# Mutational analysis of an antibody Fv against a bacterial HEPN domain protein

The surface covered by the starting antibody Fv was a helical, largely acidic face of a bacterial HEPN domain-containing protein. All structures and changes in binding described here were predicted by computation, and none was measured.

Target sequence: MVRYWWSKAQDSLASARREFEAGSYSFAMNRLYYAAFYGVSAVLLERRHSFRKHSGVRAAFHRQFIKTGLLDMKWGRLYDQLFEDRQEGDYVAFIAFEPEYVRLQVGQGSEFLDRLRALLSSLDKPEG

Starting Fv: VH: QVQLQESGPGLVKPSETLSLTCTVSGFSSSKSIDHWVRQAPGKGLEWLGVIIYTGLKRYNTPFTSRLTISVDTSKNQFSLKLSSVTAADTAVYYCARNEGTGTEHWGQGTLVTVSS VL: EIVLTQSPDFQSVTPKEKVTITCRASQSVLQYFHWYQQKPDQSPKLLIKHAVLLTSGIPSRFSGSGSGTDFTLTINSLEAEDAATYYCQQNKRMKFTFGQGTKLEIK

Predicted starting complex, target first:
Amino acid sequence: MVRYWWSKAQDSLASARREFEAGSYSFAMNRLYYAAFYGVSAVLLERRHSFRKHSGVRAAFHRQFIKTGLLDMKWGRLYDQLFEDRQEGDYVAFIAFEPEYVRLQVGQGSEFLDRLRALLSSLDKPEG
Amino acid sequence: QVQLQESGPGLVKPSETLSLTCTVSGFSSSKSIDHWVRQAPGKGLEWLGVIIYTGLKRYNTPFTSRLTISVDTSKNQFSLKLSSVTAADTAVYYCARNEGTGTEHWGQGTLVTVSS
Amino acid sequence: EIVLTQSPDFQSVTPKEKVTITCRASQSVLQYFHWYQQKPDQSPKLLIKHAVLLTSGIPSRFSGSGSGTDFTLTINSLEAEDAATYYCQQNKRMKFTFGQGTKLEIK
Repeated sequence: MVRYWWSKAQDSLASARREFEAGSYSFAMNRLYYAAFYGVSAVLLERRHSFRKHSGVRAAFHRQFIKTGLLDMKWGRLYDQLFEDRQEGDYVAFIAFEPEYVRLQVGQGSEFLDRLRALLSSLDKPEG
Repeated sequence: QVQLQESGPGLVKPSETLSLTCTVSGFSSSKSIDHWVRQAPGKGLEWLGVIIYTGLKRYNTPFTSRLTISVDTSKNQFSLKLSSVTAADTAVYYCARNEGTGTEHWGQGTLVTVSS
Repeated sequence: EIVLTQSPDFQSVTPKEKVTITCRASQSVLQYFHWYQQKPDQSPKLLIKHAVLLTSGIPSRFSGSGSGTDFTLTINSLEAEDAATYYCQQNKRMKFTFGQGTKLEIK
């Protein structure tokens, strides 16, 4: 399950990059949020937590990783930014995502996933 | 290049409706976000409202009962009507367009004086 | 209702000096935050987008930093043409607010 969520995070980040290169900036931001969501879900699952609601994942991420200092506060702000950009009504029709902003956020998301990967000890062993 | 120009009466009597039109010239994105902003003499910028390409409108809270923003796409114009004006509505009125890609254009502003 | 409070209201500065202007939001605006410049008798001009992204054509002596509630505009080496009033602005949830402005004058 942790490896499944992590593979979803990586697939979503790759999709965000493809959408950015295609000029589909709103869709790129959507894919980037899901990359972060799946990545955070993987680190929570490694700690034996899972949630059905996106808000539950966000709250647990802040409580277990940000407020504890395990991850720099900047990653909590990034997650909240991506979460807010996805919110219905703010994400799809009403938010003008400029290319320079999307490029910055995709880069930050990639660095974020690298940081989360370091917390996934269960993936450090080859399957076999 | 995209250019914006405000037009309308420069003098409006108290209790009447202030009416302004912003004319957009040049090629512009179909996914624009259009704003009205004002500035009383010697004061700061005050956002009035926005209309976006989907037809959604948002107004600054103090103006929700008095303000209407509309679009005429056939004339490439958007407009402002502010009802029941008082001397406190005397200001330079600006229109602005954000093209959805981060490029933003402003009109040069037009002074509207509310006086009896 | 999100209120933006700038500091200082006014600053008189010598050319070539570093200038710092701050803006504090009454609640988090994340990176839905921008800086504008308005020279006397001119329309406002977008200076910095999303707290940190310099608008095309703006000199590199301008920079922005911060996120959430606390934001800073920096002018590294002030030039005479930078005499203007500076406004912060937030647009979270497509509701827009300007700060009260900071006027910079050249000594």

Numbering is sequential along each chain. Antibody residues are labelled heavy or light, and all others belong to the target.

Initially, the light chain made the steady contacts. Its CDR-L1 lay over Asp80, Gln81, Glu84 and Asp85, CDR-L3 met Glu84, and CDR-L2 and the adjoining framework covered Glu98, Glu100 and Tyr101. Each mutant was built on the current lead, the best design up to that point, and compared with it.

## 1. Heavy L56I, light Q31S and light K49W

Combining heavy L56I with light Q31S and K49W made predicted binding much weaker. Light Lys49, in the framework, had formed salt bridges with Glu98 and Glu100, and the light Gln31 backbone had bonded to Gln81, while heavy Leu56 had no stable contact. The mutant could not be placed reliably on the target. Charge loss was a plausible cause, although no mutation was isolated.

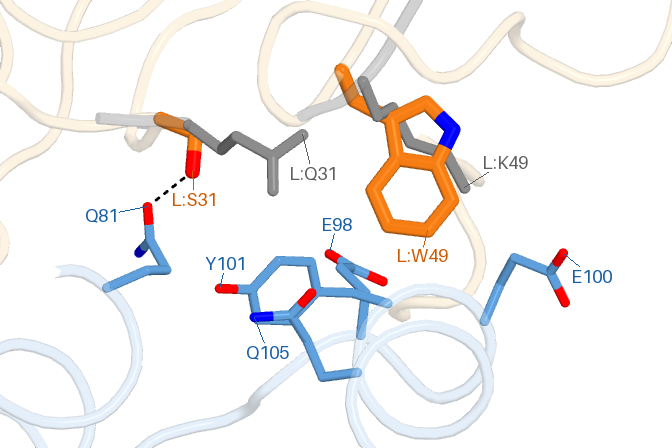
Light K49W and Q31S near Gln81, Glu98 and Glu100, with old side chains in gray, new ones in orange and target residues in blue. Dashes in these pictures mark polar contacts in a single prediction; the text counts only contacts that most of the models share.

## 2. Heavy Y53S

Heavy Y53S, in CDR-H2, was predicted to be beneficial and entered the current lead. The tyrosine had only grazed Ala93, and the serine made no persistent contact. Removing a bulky ring may have eased the approach to this target loop, but the contacts alone did not explain the gain.

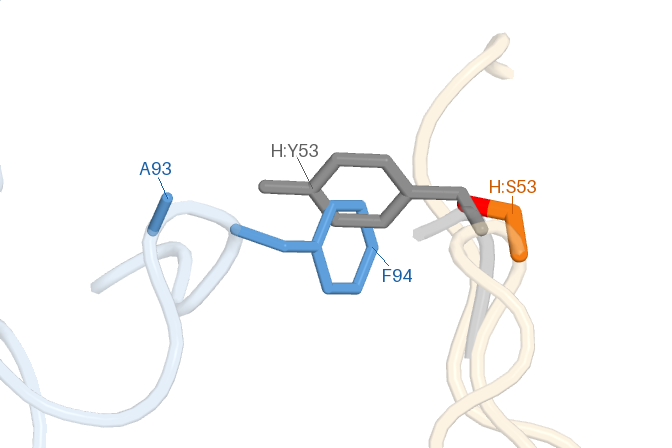
Heavy Y53S beside Ala93 and Phe94.

## 3. Heavy G102V

Predicted binding was stronger with heavy G102V, in CDR-H3, which was also carried forward. Whereas glycine had scarcely reached Glu98, the valine backbone hydrogen-bonded to it. Neighbouring heavy Thr101 gained its own backbone bond to Glu98 and packed against Ile95 and Phe97. Light Lys49 lost its contacts with Glu98, and light Arg93 a backbone bond to Glu88. Valine may have restricted the flexible loop to a shape that suited the target.

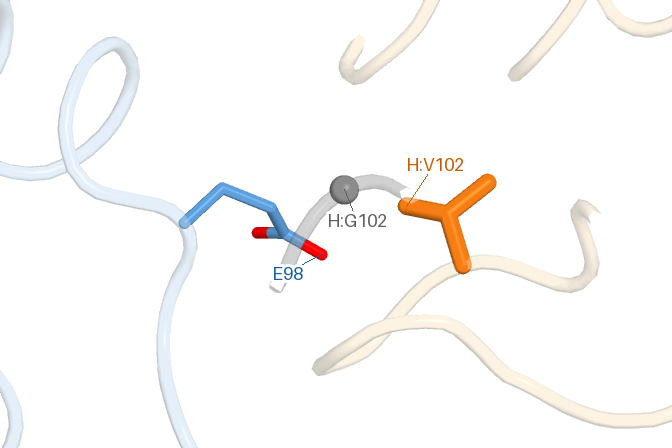
Heavy G102V beside Glu98, with the previous binder superimposed on the new pose.

## 4. Heavy V102K

At the same position, heavy V102K was computed to be highly unfavorable. Both CDR-H3 backbone bonds to Glu98 disappeared, as did the packing of heavy Thr101 against Ile95 and heavy Ile52 against Val92. Light Lys49 regained Glu98 and heavy Ile33 met Ile95, apparently without compensating. The new lysine formed no salt bridge, suggesting that loop geometry mattered more here than complementary charge.

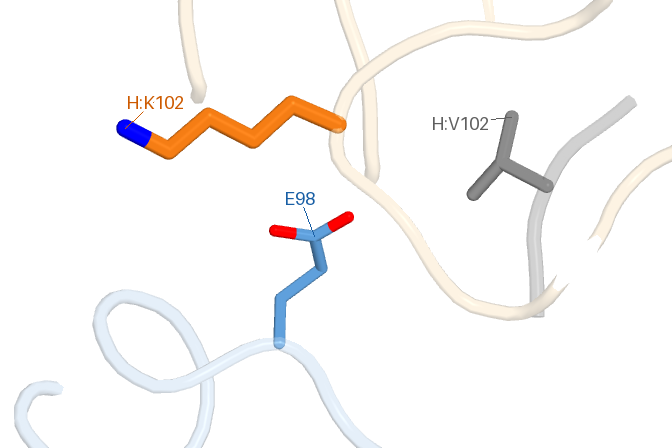
Heavy V102K beside Glu98, with the previous binder overlaid on the new pose.

## 5. Light N91D

Light N91D, in CDR-L3, was predicted to destabilize the complex severely. The asparagine had made no lasting target contact and the mutant had no dependable pose, so contacts offered no explanation. An added negative charge may have been repelled by the acidic surface, or may have disturbed the loop.

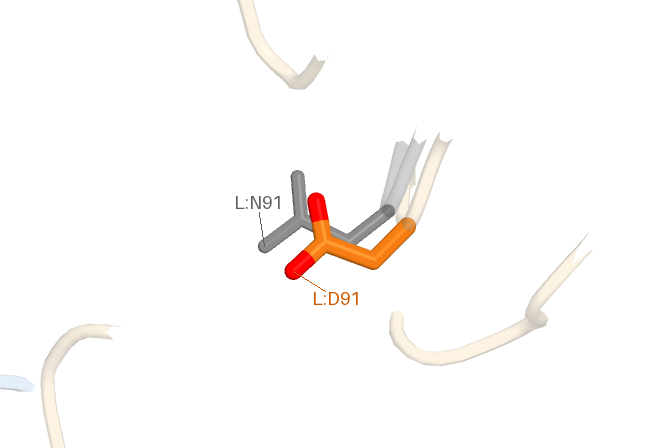
Light N91D, with no target residue near enough to be shown.

## 6. Light K49N

The framework mutation light K49N was expected to hurt binding greatly. The short, neutral asparagine gave up the salt bridge to Glu100. Heavy Thr101 also lost its packing against Ile95 and Phe97 and a hydrogen bond to Glu98, although heavy Val102 now rested against that glutamate. The lysine therefore seemed both to pair with the target and to support the seating of CDR-H3.

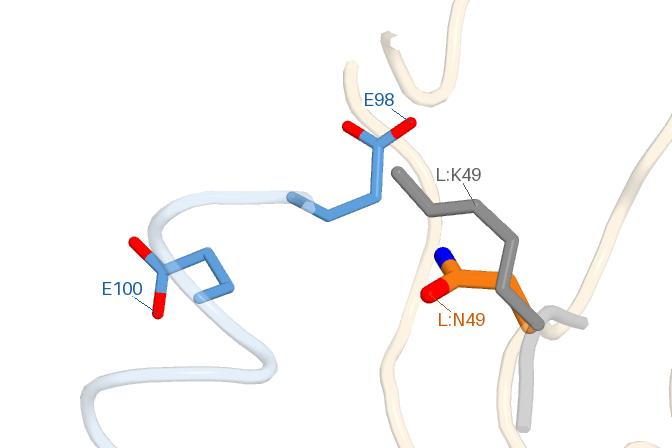
Light K49N with Glu98 and Glu100.

## 7. Light Y32K

With light Y32K, in CDR-L1, predicted binding was weaker. The tyrosine had lain against Gln81 and Glu84 and hydrogen-bonded to both the backbone and the side chain of Asp85. Lysine replaced these contacts with salt bridges to Asp85 and Glu88. Such pairs carry a desolvation cost and probably could not repay the loss of a well-fitted ring.

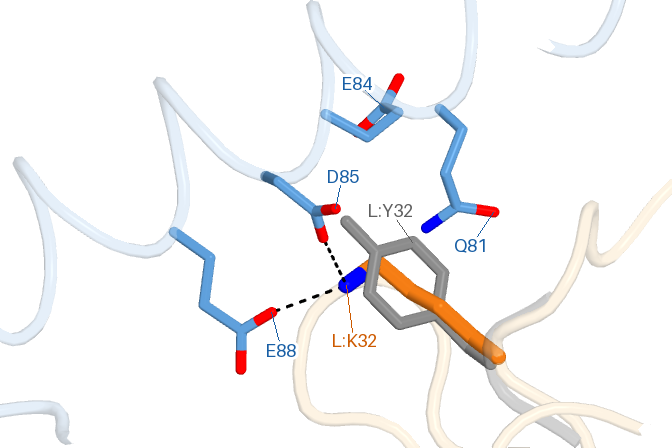
Light Y32K among Gln81, Glu84, Asp85 and Glu88.

## 8. Heavy R58W

Heavy R58W, in CDR-H2, was predicted to be strongly deleterious. The arginine had hydrogen-bonded to Tyr91, whereas tryptophan found no stable partner. Heavy Ile52 parted from Val92 and heavy Thr101 from Ile95, while heavy Lys31 gained a bond to the Ala93 backbone. The rigid indole may thus have shifted the heavy chain along the target loop.

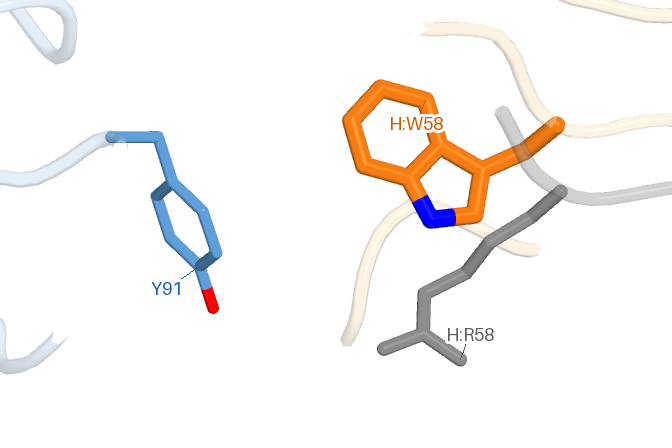
Heavy R58W beside Tyr91.

## 9. Heavy S32T, light Q31L and light Y32R

Together, heavy S32T, light Q31L and light Y32R were predicted to be about neutral, and the current lead was retained. Heavy residue 32 still only brushed Phe94, and light residue 31 kept its backbone bond to Gln81. Light Arg32 exchanged the tyrosine contacts for salt bridges to Asp85 and Glu88. The individual effects could have been small or could have cancelled.

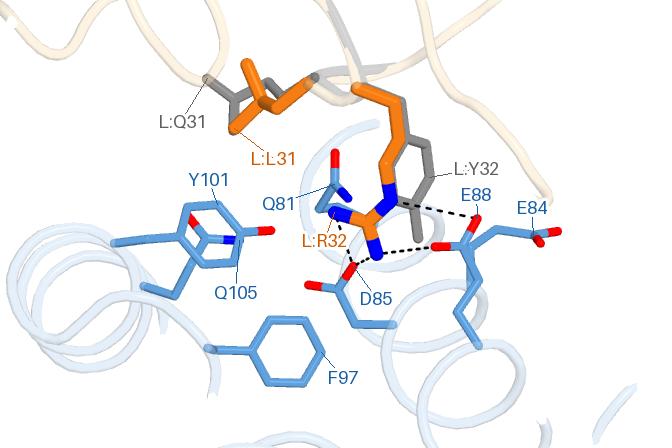
Light Y32R and Q31L with nearby residues including Gln81, Asp85 and Glu88.

## 10. Heavy I33V, S53A and V102I

The combination of heavy I33V, S53A and V102I was computed to be very unfavorable. Heavy residue 33 moved from Phe94 to Ile95, and heavy residue 53 lost a marginal contact with Phe94. Heavy Ile102 lay against Glu98 without the former backbone bond, while light Arg93 gained contacts with Glu84 and Glu88. Small changes of shape across all three heavy CDRs appeared to have upset the fit, but their shares could not be separated.

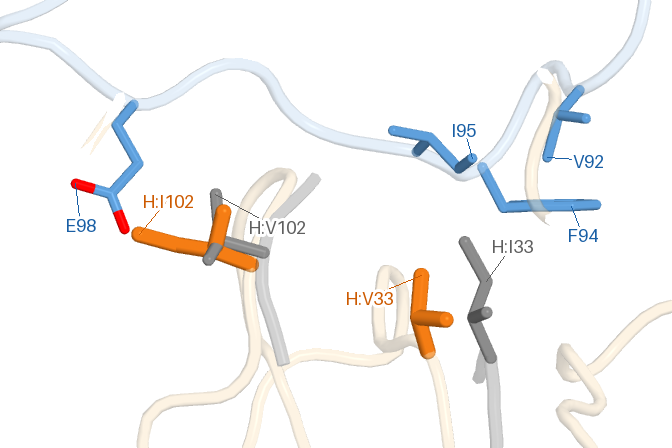
Heavy I33V and V102I with Val92, Phe94, Ile95 and Glu98.

## 11. Light R93P

Predicted binding became far weaker with light R93P, in CDR-L3. The arginine had formed a salt bridge with Glu84, and no credible pose emerged for the mutant. Proline removes the charge and also constrains the backbone, so either effect could have been responsible.

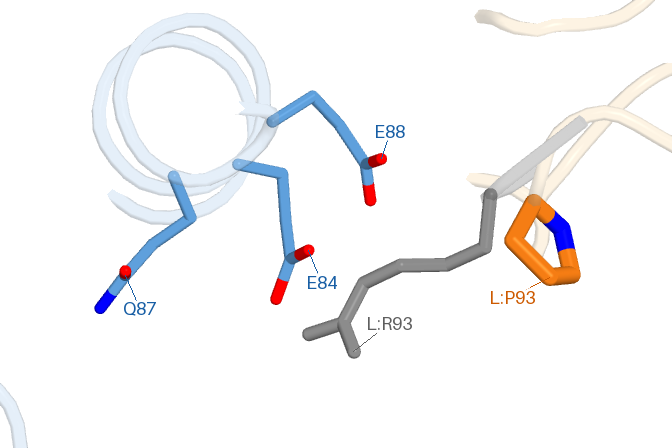
Light R93P near Glu84, Gln87 and Glu88.

## 12. Heavy T54M

Heavy T54M, in CDR-H2, was expected to hurt binding. Threonine had sat against the ring of Phe94, but methionine kept no regular contact. Although hydrophobic, the longer and more flexible side chain seemed less suited to this site than a compact, branched one.

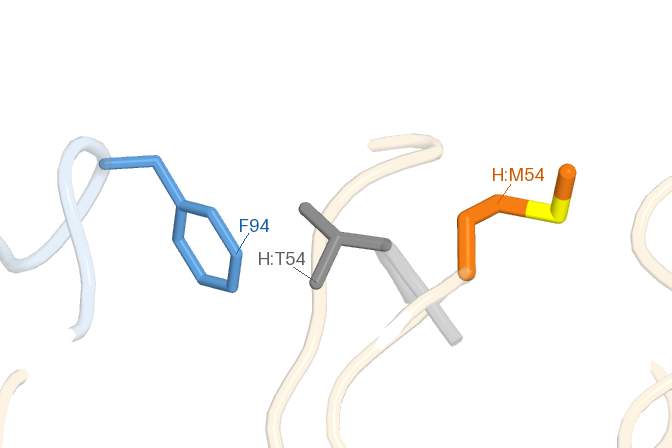
Heavy T54M beside Phe94.

## 13. Light R93F

Light R93F was predicted to destabilize the complex greatly. Phenylalanine could not reproduce the salt bridge to Glu84, and the placement of the Fv was uncertain. Because an aromatic residue fared as poorly as proline, loss of the arginine and its charge became the simpler explanation for both.

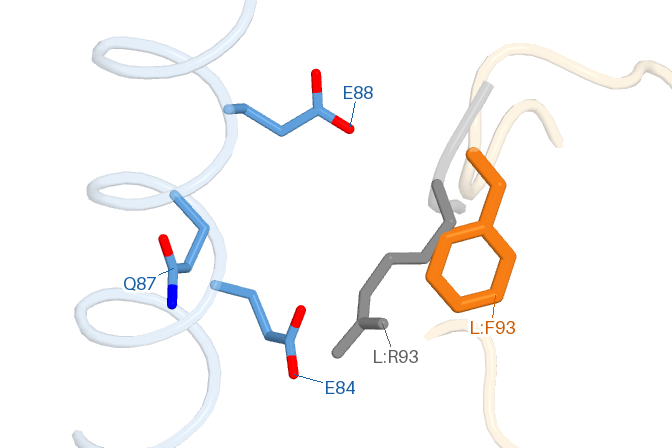
Light R93F near Glu84, Gln87 and Glu88.

## 14. Heavy T101V

In CDR-H3, heavy T101V was computed to be unfavorable. Valine preserved the packing against Ile95 and the backbone bond to Glu98, but lost the side-chain bond to Glu98 and the contact with Phe97. Since the two residues have nearly the same shape, the comparison pointed to the threonine hydroxyl.

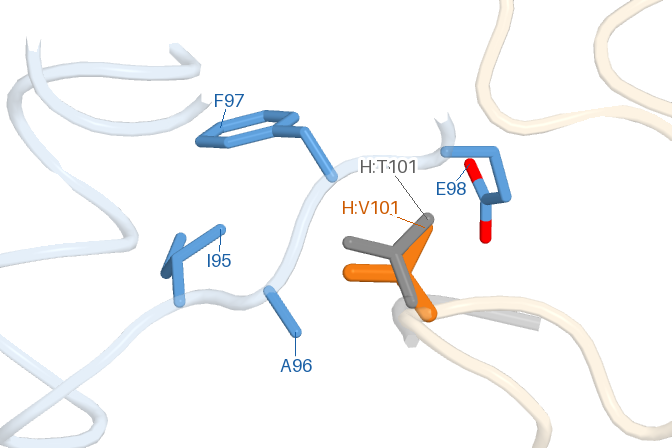
Heavy T101V with Ile95, Ala96, Phe97 and Glu98.

## 15. Heavy S32R, heavy L56Y and light Y32W

Introducing heavy S32R, heavy L56Y and light Y32W together was predicted to be highly deleterious. Previously, heavy Ser32 had skimmed Phe94, heavy Leu56 had packed against Tyr91, and light Tyr32 had engaged Gln81, Glu84 and Asp85. No trustworthy pose remained. All three replacements were larger, making crowding plausible, and tryptophan also lacked the tyrosine hydroxyl.

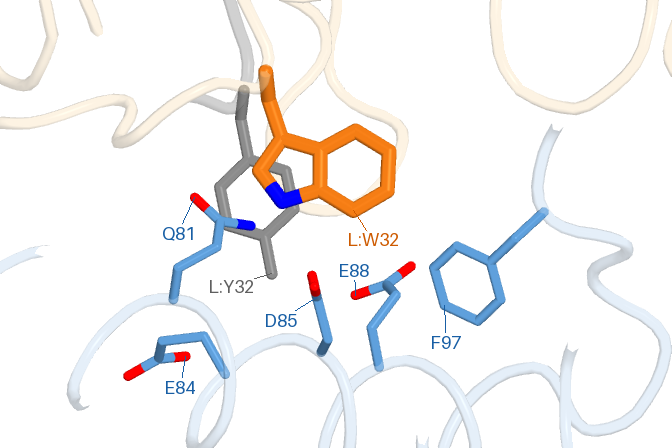
Light Y32W among Gln81, Glu84, Asp85, Glu88 and Phe97.

## 16. Light Y32R

On its own, light Y32R weakened predicted binding. A salt bridge to Asp85 replaced the packing and hydrogen bonds of the tyrosine, and heavy Ile52 lost contact with Val92. This agreed with the lysine result and suggested that heavy S32T, light Q31L or both had offset the arginine in mutant 9.

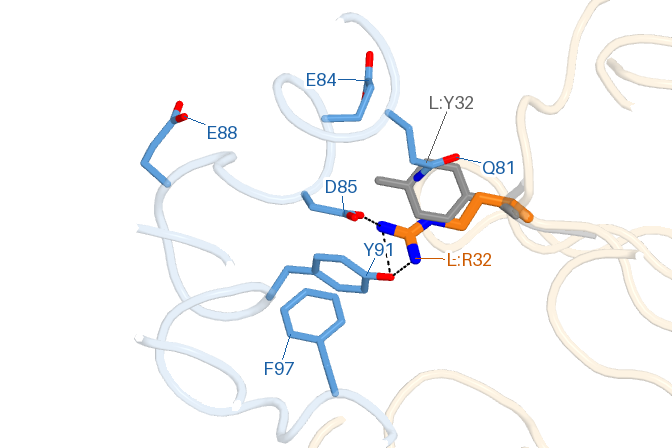
Light Y32R with surrounding residues including Gln81, Glu84, Asp85 and Glu88.

## 17. Heavy L56I, light Q31L and light M94R

Heavy L56I with light Q31L and M94R was predicted to stabilize the complex, and all three mutations were kept. Light Arg94, in CDR-L3, packed against Tyr91 as methionine had and added a salt bridge to Glu88. Light Leu31 retained the backbone bond to Gln81 and now packed against it too, whereas heavy Ile56 largely withdrew from Tyr91. The new light-chain contacts were plausible sources of the gain, though neither was tested alone.

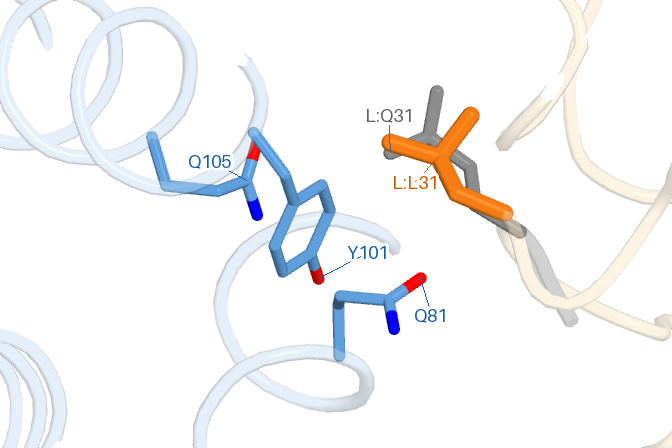
Light Q31L with Gln81, Tyr101 and Gln105.

## The final design and the preferences of the target

Mutant 17 was the best design overall, with far stronger predicted binding than the starting Fv and a confidently modelled interface. It carried heavy Y53S, L56I and G102V, and light Q31L and M94R.

Final Fv: VH: QVQLQESGPGLVKPSETLSLTCTVSGFSSSKSIDHWVRQAPGKGLEWLGVIISTGIKRYNTPFTSRLTISVDTSKNQFSLKLSSVTAADTAVYYCARNEGTVTEHWGQGTLVTVSS VL: EIVLTQSPDFQSVTPKEKVTITCRASQSVLLYFHWYQQKPDQSPKLLIKHAVLLTSGIPSRFSGSGSGTDFTLTINSLEAEDAATYYCQQNKRRKFTFGQGTKLEIK

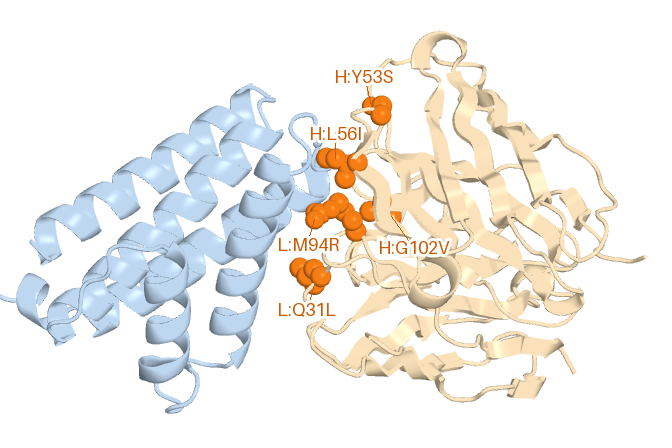
The final complex, with the target in pale blue, the binder in pale orange and side chains that differ from the start as orange spheres.

On the acidic helices, the predictions favored long, positive side chains at particular sites: light Lys49 for Glu100, light Arg93 for Glu84 and, less certainly, light Arg94 for Glu88. At light position 32 they preferred tyrosine, which combined packing with hydrogen bonding, to either lysine or arginine. Light Leu30, Leu31 and Leu53 supplied further nonpolar packing.

Along the target loop, the predictions favored compact residues. Heavy Ile33, Ile52 and Thr54 joined heavy Lys31 around Phe94, and serine was preferred to tyrosine at heavy position 53. Heavy Thr101 offered its hydroxyl and backbone to Glu98, with valine the best neighbour tried at heavy position 102.

The predictions argued against removing the established salt bridges through mutation, placing an acid at light position 91, or replacing heavy Arg58 with a bulky aromatic residue. They also disfavored long, flexible side chains at heavy positions 54 and 102. Added positive charge appeared useful only where the existing packing and hydrogen bonds survived.